Client: How does an antibody grip a site where exposed hydrophobic side chains lie among charges and cysteine-rich loops? My target is a 2-oxoacid:acceptor oxidoreductase from unclassified Syntrophobacterales, possibly just one domain of it.

The target sequence is MGGNRGEILINEQFCKGCGFCVEFCPKDCLIIGNKLNTEGYQLPNFINEENCTACTICGRMCPESAIEVYKYISS

The starting Fv is VH: EVKLVESGGGLVQPGGSLTLSCATSGFTISNSFMYWVRQTPEKRLEWVAYIIGGGSYIYYSDAVKGRFTISRDNAKNTLFLQMSRLKSEDTAVYYCARFKLREGFYWGQGTSVTVSS VL: DVVMTQTPLSLPVSLGDQASISCRSSQSLLLGGYYNVLHWYLQKPGQSPKLLIYKASNRASGVPDRFSGSGSGTDFTLKISRVEAEDLGVYFCSQMLQPSSLTFGGGTKLEIK

Folding the sequences together gives this model.
């Protein structure tokens, strides 16, 4: 798997630390991170970015709609 | 070692209340997907309630919504199910369970709740 | 809700036989084109359910090679190549397309003829 085919944006203010995005990512592009948002919720980190395929599972699983998924159109 | 031990079950009359407890160890309850799942006398398995993440996501099945309350004490690694207005249909063995997608549910031993006149 | 249908309800076998249990779902369990959120559990008499197979085909830790899972989408099969006495009990499949949609099959009792 070369280069990024997608990426995500986590809106930190909306996230409430449920961990669904981490648990359901098939490419292990998310982990529970150490950073807290202003409400004190533990935020996910987007890692292994080259493995992301823009499958949208993390966005669809997020109950707060805190994750936007972007697909790269050209290589 | 992951360990879940339920307690608090018993015999109760319709309309009564019980609180179930689940003592956990070997994992961090505050960032785990924690469920109560019950097994009816007919051996059917039904989810009851779950709590996940930092505790901000709490959900109930339609059968128990408005009557049961799931909660947890992260410092004590303990999950609770407060049950009120109990019905005969609530008779079941209640399991505390931790879900991980790659491991499925890891179940406690269960605690029996009987709702009978 | 996603309905999970298991067949048969009861499966009498002799020790050493091959056993095959079917689980069908009312919706595809293939999440995002990547994996099936279908798990198999065995509940031995007097015990809680224990995981056998996760994501349709992956054996859980400590599960013997005689257990195998297959299938994708809506049709799934658990096979036991050579039934042993310790395999007797009730088998359940489950799905979790969403955490709030957790449902289980009705169970298959594997028992001695």
């Amino acid at each position: 798997m070369g280069g990024n085919r997608g990426e995500i944006l986590i809106n930190e203010q909306f996230c409430k630390g449920c961990g669904f995005c981490v648990e359901f990512c098939p490419k292990d592009c998310l982990i529970i991170g150490n950073k807290l948002n202003t409400e004190g919720y533990q935020l996910p980190n987007f890692i292994n970015e080259e493995n992301c395929t823009a499958c949208t599972i993390c966005g669809r699983m997020c109950p707060e709609s805190a994750i936007e998924v972007y697909k790269y159109i050209s290589s | 070692e992951v360990k879940l031990v339920e307690s608090g079950g018993g015999l109760v009359q319709p309309g009564g209340s019980l609180t179930l407890s689940c003592a956990t160890s070997g994992f961090t309850i505050s960032n785990s997907f924690m469920y109560w799942v019950r097994q009816t006398p007919e051996k059917r398995l039904e989810w009851v309630a779950y709590i996940i993440g930092g505790g901000s996501y709490i959900y109930y099945s339609d059968a128990v919504k408005g009557r049961f309350t799931i909660s947890r004490d992260n410092a004590k690694n303990t999950l609770f199910l407060q049950m009120s207005r109990l019905k005969s249909e609530d008779t079941a063995v209640y399991y505390c369970a931790r879900f991980k997608l790659r491991e499925g549910f890891y179940w406690g031993q269960g605690t029996s709740v009987t709702v009978s006149s | 809700d996603v309905v999970m249908t298991q067949t048969p309800l009861s499966l009498p076998v002799s020790l050493g036989d091959q056993a095959s249990i079917s689980c069908r779902s009312s919706q595809s369990l293939l999440l995002g084109g990547y994996y099936n959120v279908l798990h198999w559990y065995l509940q031995k008499p007097g015990q809680s359910p224990k995981l056998l197979i996760y994501k349709a085909s992956n054996r859980a830790s400590g599960v013997p090679d005689r257990f195998s899972g297959s299938g994708s989408g809506t049709d799934f099969t658990l096979k036991i190549s050579r039934v042993e006495a310790e395999d007797l009990g009730v088998y359940f499949c489950s799905q979790m397309l969403q955490p709030s949609s957790l449902t289980f099959g009705g169970g298959t009792k594997l028992e001695i003829k």

Consultant: It has to cover the greasy patches while satisfying the polar groups around them. Every structure and binding outcome here is predicted, and none is measured. Numbering is sequential along each chain, with antibody residues marked VH or VL and unmarked ones belonging to the target.

Client: What happens with VH F33R + G54Y? VH F33 rests against G19, F20 and E23, while VH G54 grazes K16 and G17.

Consultant: This candidate ranks lower than the start, which remains our template. No reliable pose emerges. Losing an aromatic contact or crowding the glycine's position could each be responsible.

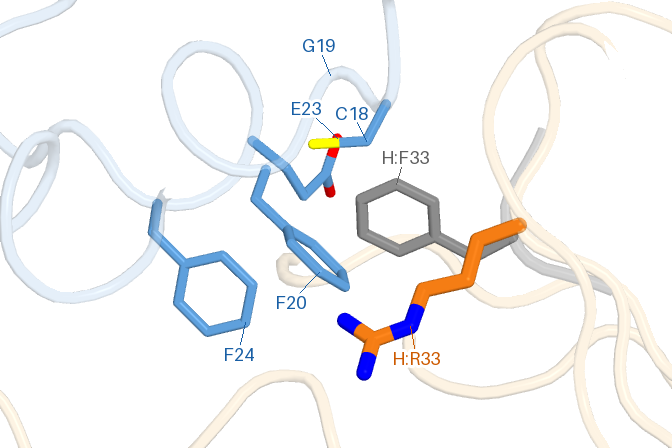
VH F33R, laid onto the earlier pose near target G19, F20 and E23, with the old side chain gray, the new one orange and the target blue. In every panel, a dashed line is a polar contact in that particular model; only those that persist from model to model count as bonds in the text.

Client: And VH Y59M? The tyrosine only brushes P63.

Consultant: The calculation favors it, so it becomes the template. The methionine makes no lasting target contact. Elsewhere, VL Q98 gains a hydrogen bond to the R60 backbone and VH R102 loses its salt bridge to D28. The local contacts don't explain the improvement.

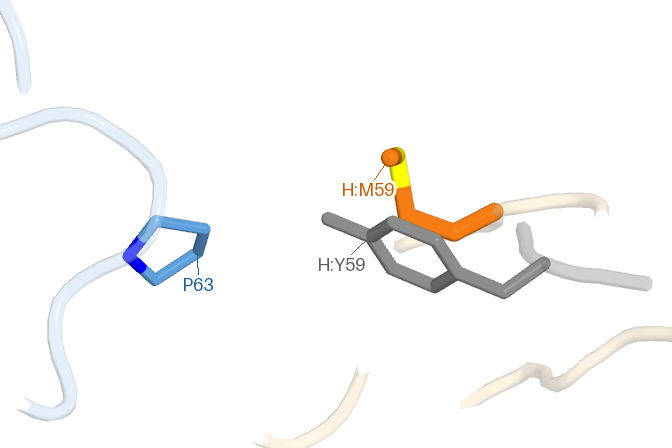
VH Y59M beside target P63.

Client: Take VH F33N + L101Q. VH F33 covers G19, F20 and E23; VH L101 touches E23 and F24, its backbone hydrogen-bonding to E23.

Consultant: The pair ranks lower. Glutamine preserves the leucine's contacts, while asparagine touches F20 and bonds to the C18 backbone but gives up G19 and E23. Polar amides may cover this hydrophobic patch less well.

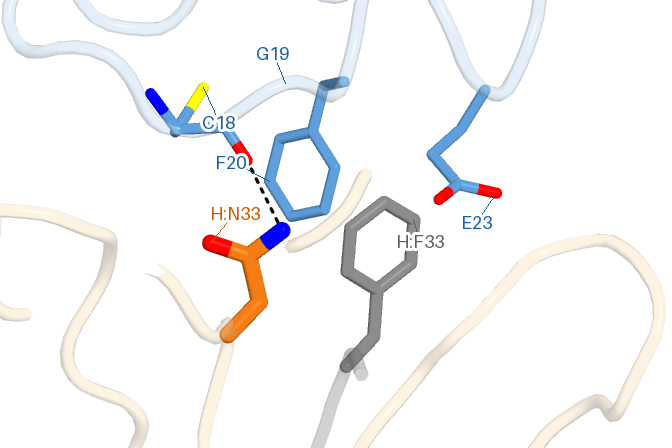
VH F33N with target C18, G19, F20 and E23.

Client: What about VH G55Q + VL L97I? The glycine lightly touches Y41, and the leucine M61.

Consultant: That ranks higher, and both mutations enter the template. Glutamine lies against Y41 and hydrogen-bonds to the G40 backbone, while isoleucine skims R60 and M61. The added reach toward Y41 plausibly helps, though neither mutation is tested alone.

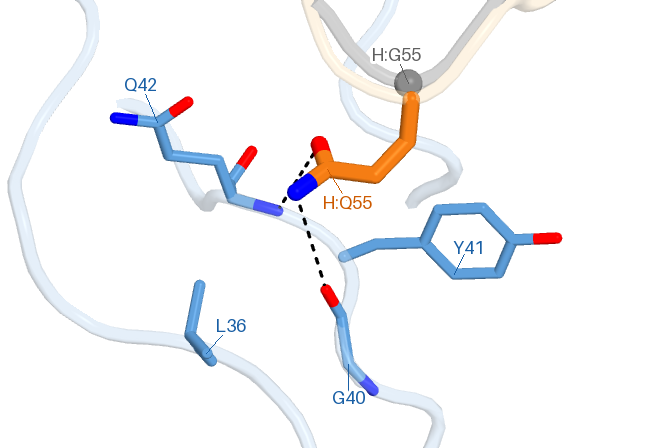
VH G55Q near target G40, Y41 and Q42.

Client: How does VL V37T fare, given that the valine sits against F24?

Consultant: It is disfavored. Threonine hardly touches F24, and VL P99 loses contact with M61. Since threonine resembles valine in shape, the likely cost is a hydroxyl replacing a methyl beside an aromatic ring.

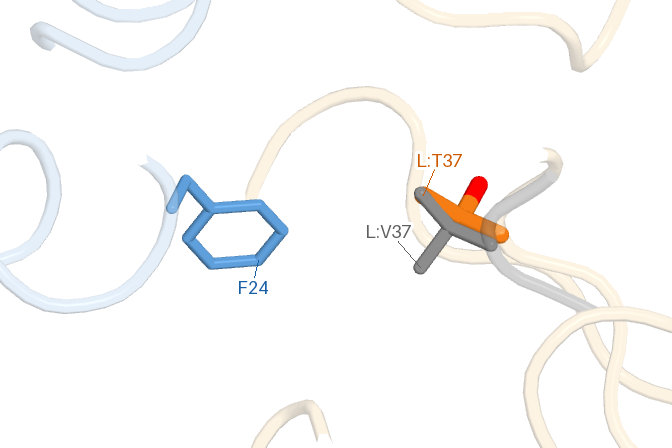
VL V37T next to target F24.

Client: Consider VH Y35F + Y50R. VH Y35 grazes F20, and VH Y50 leans on it.

Consultant: This ranks far lower. The new phenylalanine has no stable target contact and arginine only skims F20, although VL L31 picks up M61. Trading an aromatic neighbor of F20 for a charge is a plausible cause, but the lost VH Y35 hydroxyl may matter too.

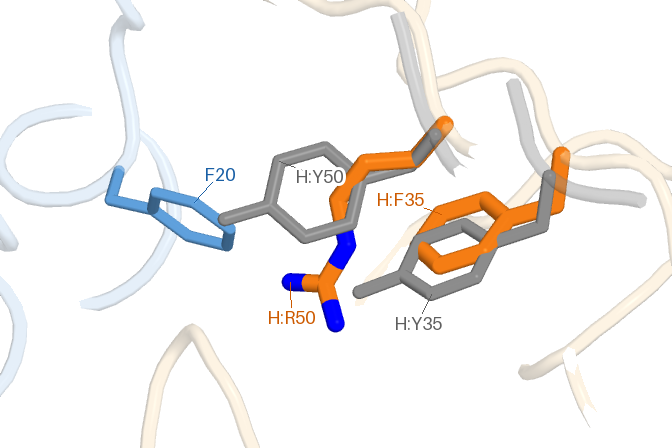
VH Y35F + Y50R around target F20.

Client: And VL Y35W + P99K? VL Y35 hydrogen-bonds to the F24 backbone and contacts F24, P26 and I57; VL P99 meets F20 and M61.

Consultant: The calculation disfavors them. Tryptophan retains only P26. The lysine residue touches C62 and P63, bonds to S65 and pairs backbone to backbone with R60, while VH Q55 exchanges its G40 bond for contact with Q42. These gains apparently fail to repay the lost hydrophobic cover.

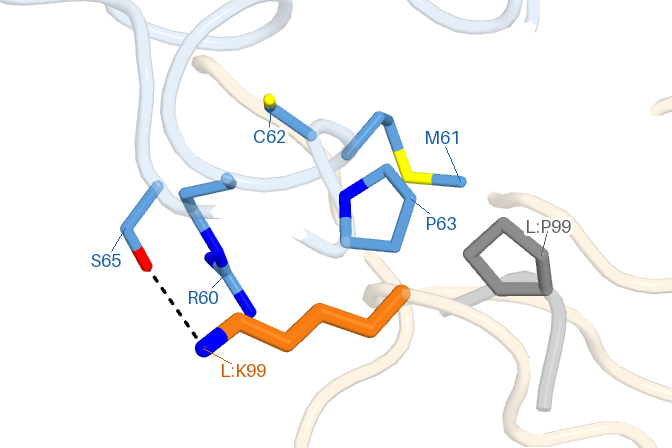
VL P99K near target R60, C62, P63 and S65, with the old binder laid onto the new pose.

Client: What of VH Y57P + VL Q27E? VH Y57 lies against K16, C18, P63 and E64 and hydrogen-bonds to E64. VL Q27 has no persistent contact.

Consultant: They rank much lower, and the complex cannot be placed confidently. I suspect the proline, which removes the ring and hydroxyl and constrains the backbone.

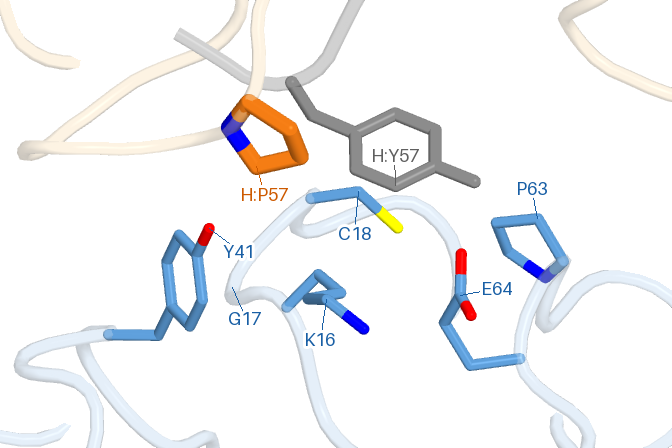
VH Y57P with target K16, C18, P63 and E64.

Client: Suppose it is VH Y57W + VL P99E, replacing that same tyrosine and the proline against F20 and M61.

Consultant: Strongly disfavored, again without a dependable pose. Tryptophan is bulkier and lacks the hydroxyl, and glutamate brings charge to a hydrophobic spot. Either could be at fault.

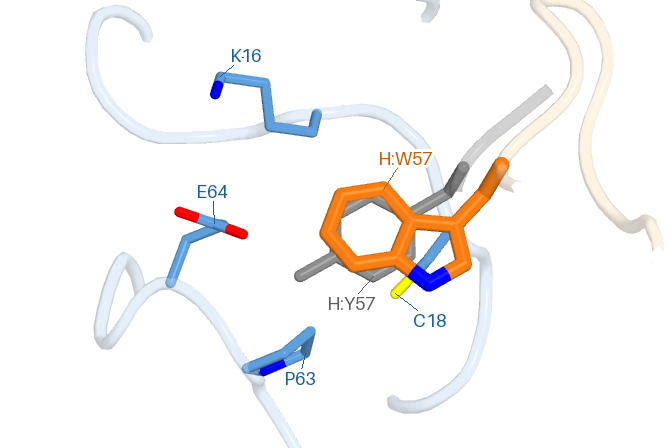
VH Y57W among target K16, C18, P63 and E64.

Client: How about VL L31Y + Y35L? VL L31 contacts F24 and I57, and VL Y35 spans F24, P26 and I57 with its bond to the F24 backbone.

Consultant: The ranking falls sharply. The new tyrosine adds M61, but leucine at VL 35 loses steady contact altogether. VL Y34 also lets go of T53 and C55, and VH Q55 of G40. VL Y35 may help seat its whole loop.

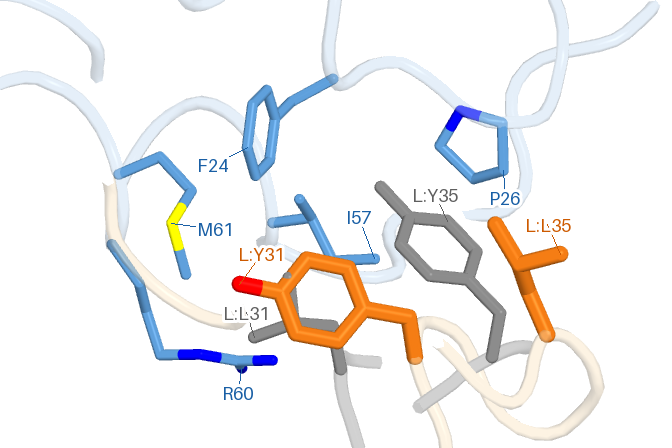
VL L31Y + Y35L near target F24, P26, I57 and M61.

Client: What does VH R102Y do? In the template, the arginine just brushes E23.

Consultant: It ranks about level, so the template stands. Tyrosine brushes E23 too, and VL L31 gains M61. With the D28 salt bridge already gone, this position seems to contribute little.

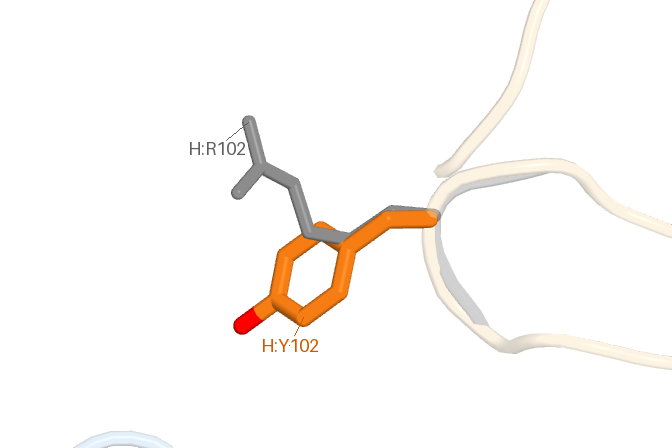
VH R102Y, with no target residue close enough to draw.

Client: And VH Y57L + VL Y34W? VH Y57 holds the K16, C18, P63 and E64 patch; VL Y34 contacts P26, K27 and C55 and hydrogen-bonds to T53.

Consultant: The calculation disfavors this heavily. Leucine touches only F20, and tryptophan keeps its neighbors but loses the T53 bond. VH R102 regains D28, yet VH F99 and VL V37 leave F24, and VL Y35 leaves I57. Losing both tyrosines' hydrogen bonds may shift the pose.

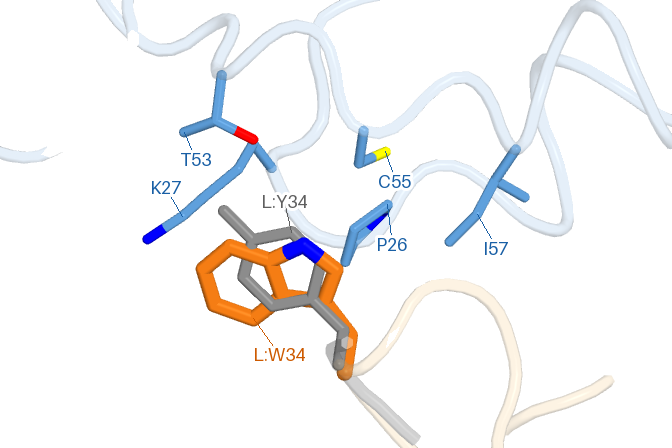
VL Y34W with target P26, K27, T53 and C55.

Client: Take VH Y50F + VL Y35M. The first tyrosine meets F20; the second contacts F24, P26 and I57 and bonds to the F24 backbone.

Consultant: That ranks lower. Phenylalanine maintains the F20 contact, whereas methionine only grazes its neighbors and loses the hydrogen bond, making it the likelier cause.

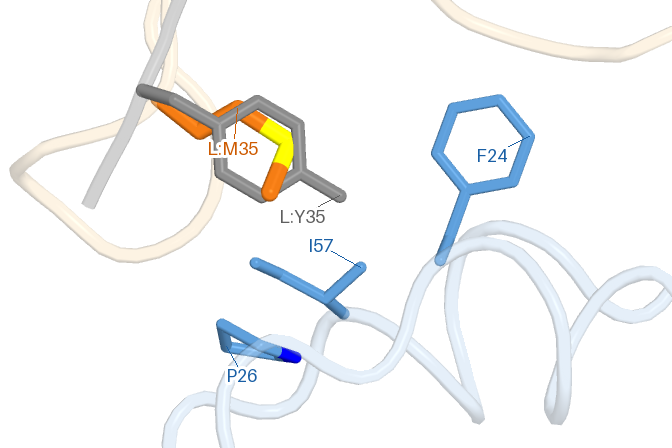
VL Y35M beside target F24, P26 and I57.

Client: What about VH I52A + VL I97S? VH I52 touches C18 and F20, and VL I97 skims R60 and M61.

Consultant: This pair is favored and joins the template. Alanine keeps F20, serine grazes M61, and VH Q55 loses its G40 bond. Smaller side chains might let the loops settle closer, but the contacts offer no clear explanation.

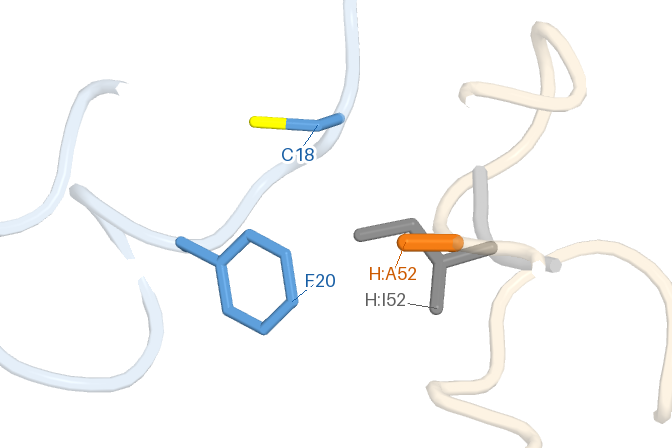
VH I52A near target C18 and F20.

Client: And VH Y57K + VL S28D? The tyrosine still contacts K16, C18 and P63 and bonds to E64, while the serine has no steady partner.

Consultant: It ranks far lower, with no trustworthy pose. Lysine could in principle pair with E64, but it lacks the ring and would sit near K16. The aspartate's share is unknown.

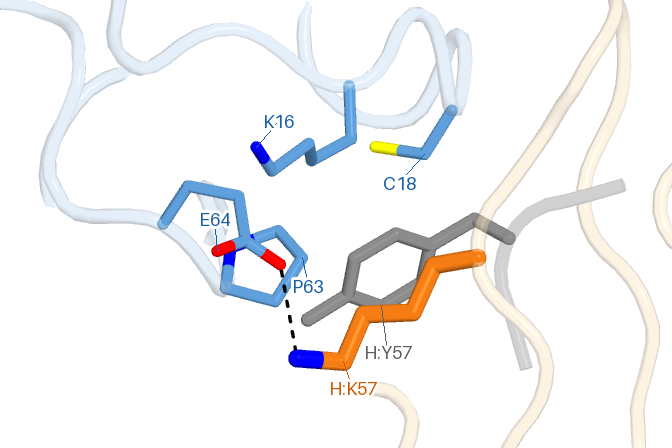
VH Y57K with target K16, C18, P63 and E64.

Client: Which design comes out best overall?

Consultant: The one carrying VH I52A + G55Q + Y59M and VL L97S. It ranks far higher than the start, with a moderately confident predicted interface.

Its sequence is VH: EVKLVESGGGLVQPGGSLTLSCATSGFTISNSFMYWVRQTPEKRLEWVAYIAGGQSYIMYSDAVKGRFTISRDNAKNTLFLQMSRLKSEDTAVYYCARFKLREGFYWGQGTSVTVSS VL: DVVMTQTPLSLPVSLGDQASISCRSSQSLLLGGYYNVLHWYLQKPGQSPKLLIYKASNRASGVPDRFSGSGSGTDFTLKISRVEAEDLGVYFCSQMSQPSSLTFGGGTKLEIK

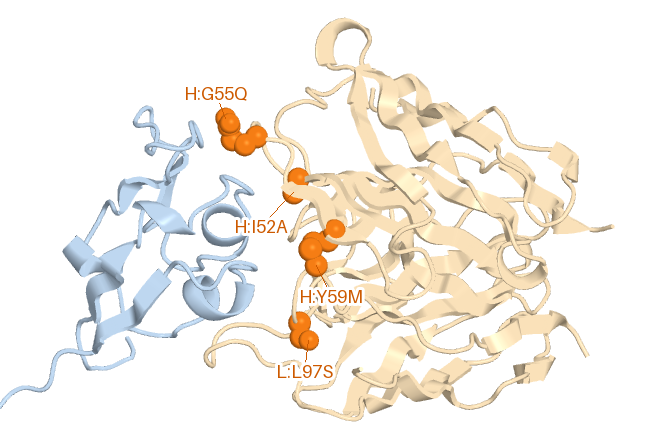
The final complex, with the target pale blue, the binder pale orange and side chains that differ from the start as orange spheres.

Client: So what does this target want from a binder?

Consultant: The predictions favor nonpolar cover for its exposed phenylalanines: VH F33, VH Y50 and VL P99 on F20, and VH F99, VH L101, VL L31 and VL V37 on F24. Around these they favor tyrosines that combine ring contact with a hydrogen bond: VH Y57 to E64, VL Y35 to the F24 backbone and VL Y34 to T53. Every candidate replacing one of those ranks lower, though always with a second mutation present.

The best design also has methionine at VH 59, glutamine at VH 55 against Y41 and Q42, and small residues at VH 52 and VL 97, where it gains a backbone bond between VH G53 and C18. The predictions argue against placing charged or polar side chains against F20 and F24, and against exchanging those hydrogen-bonding tyrosines, even for tryptophan.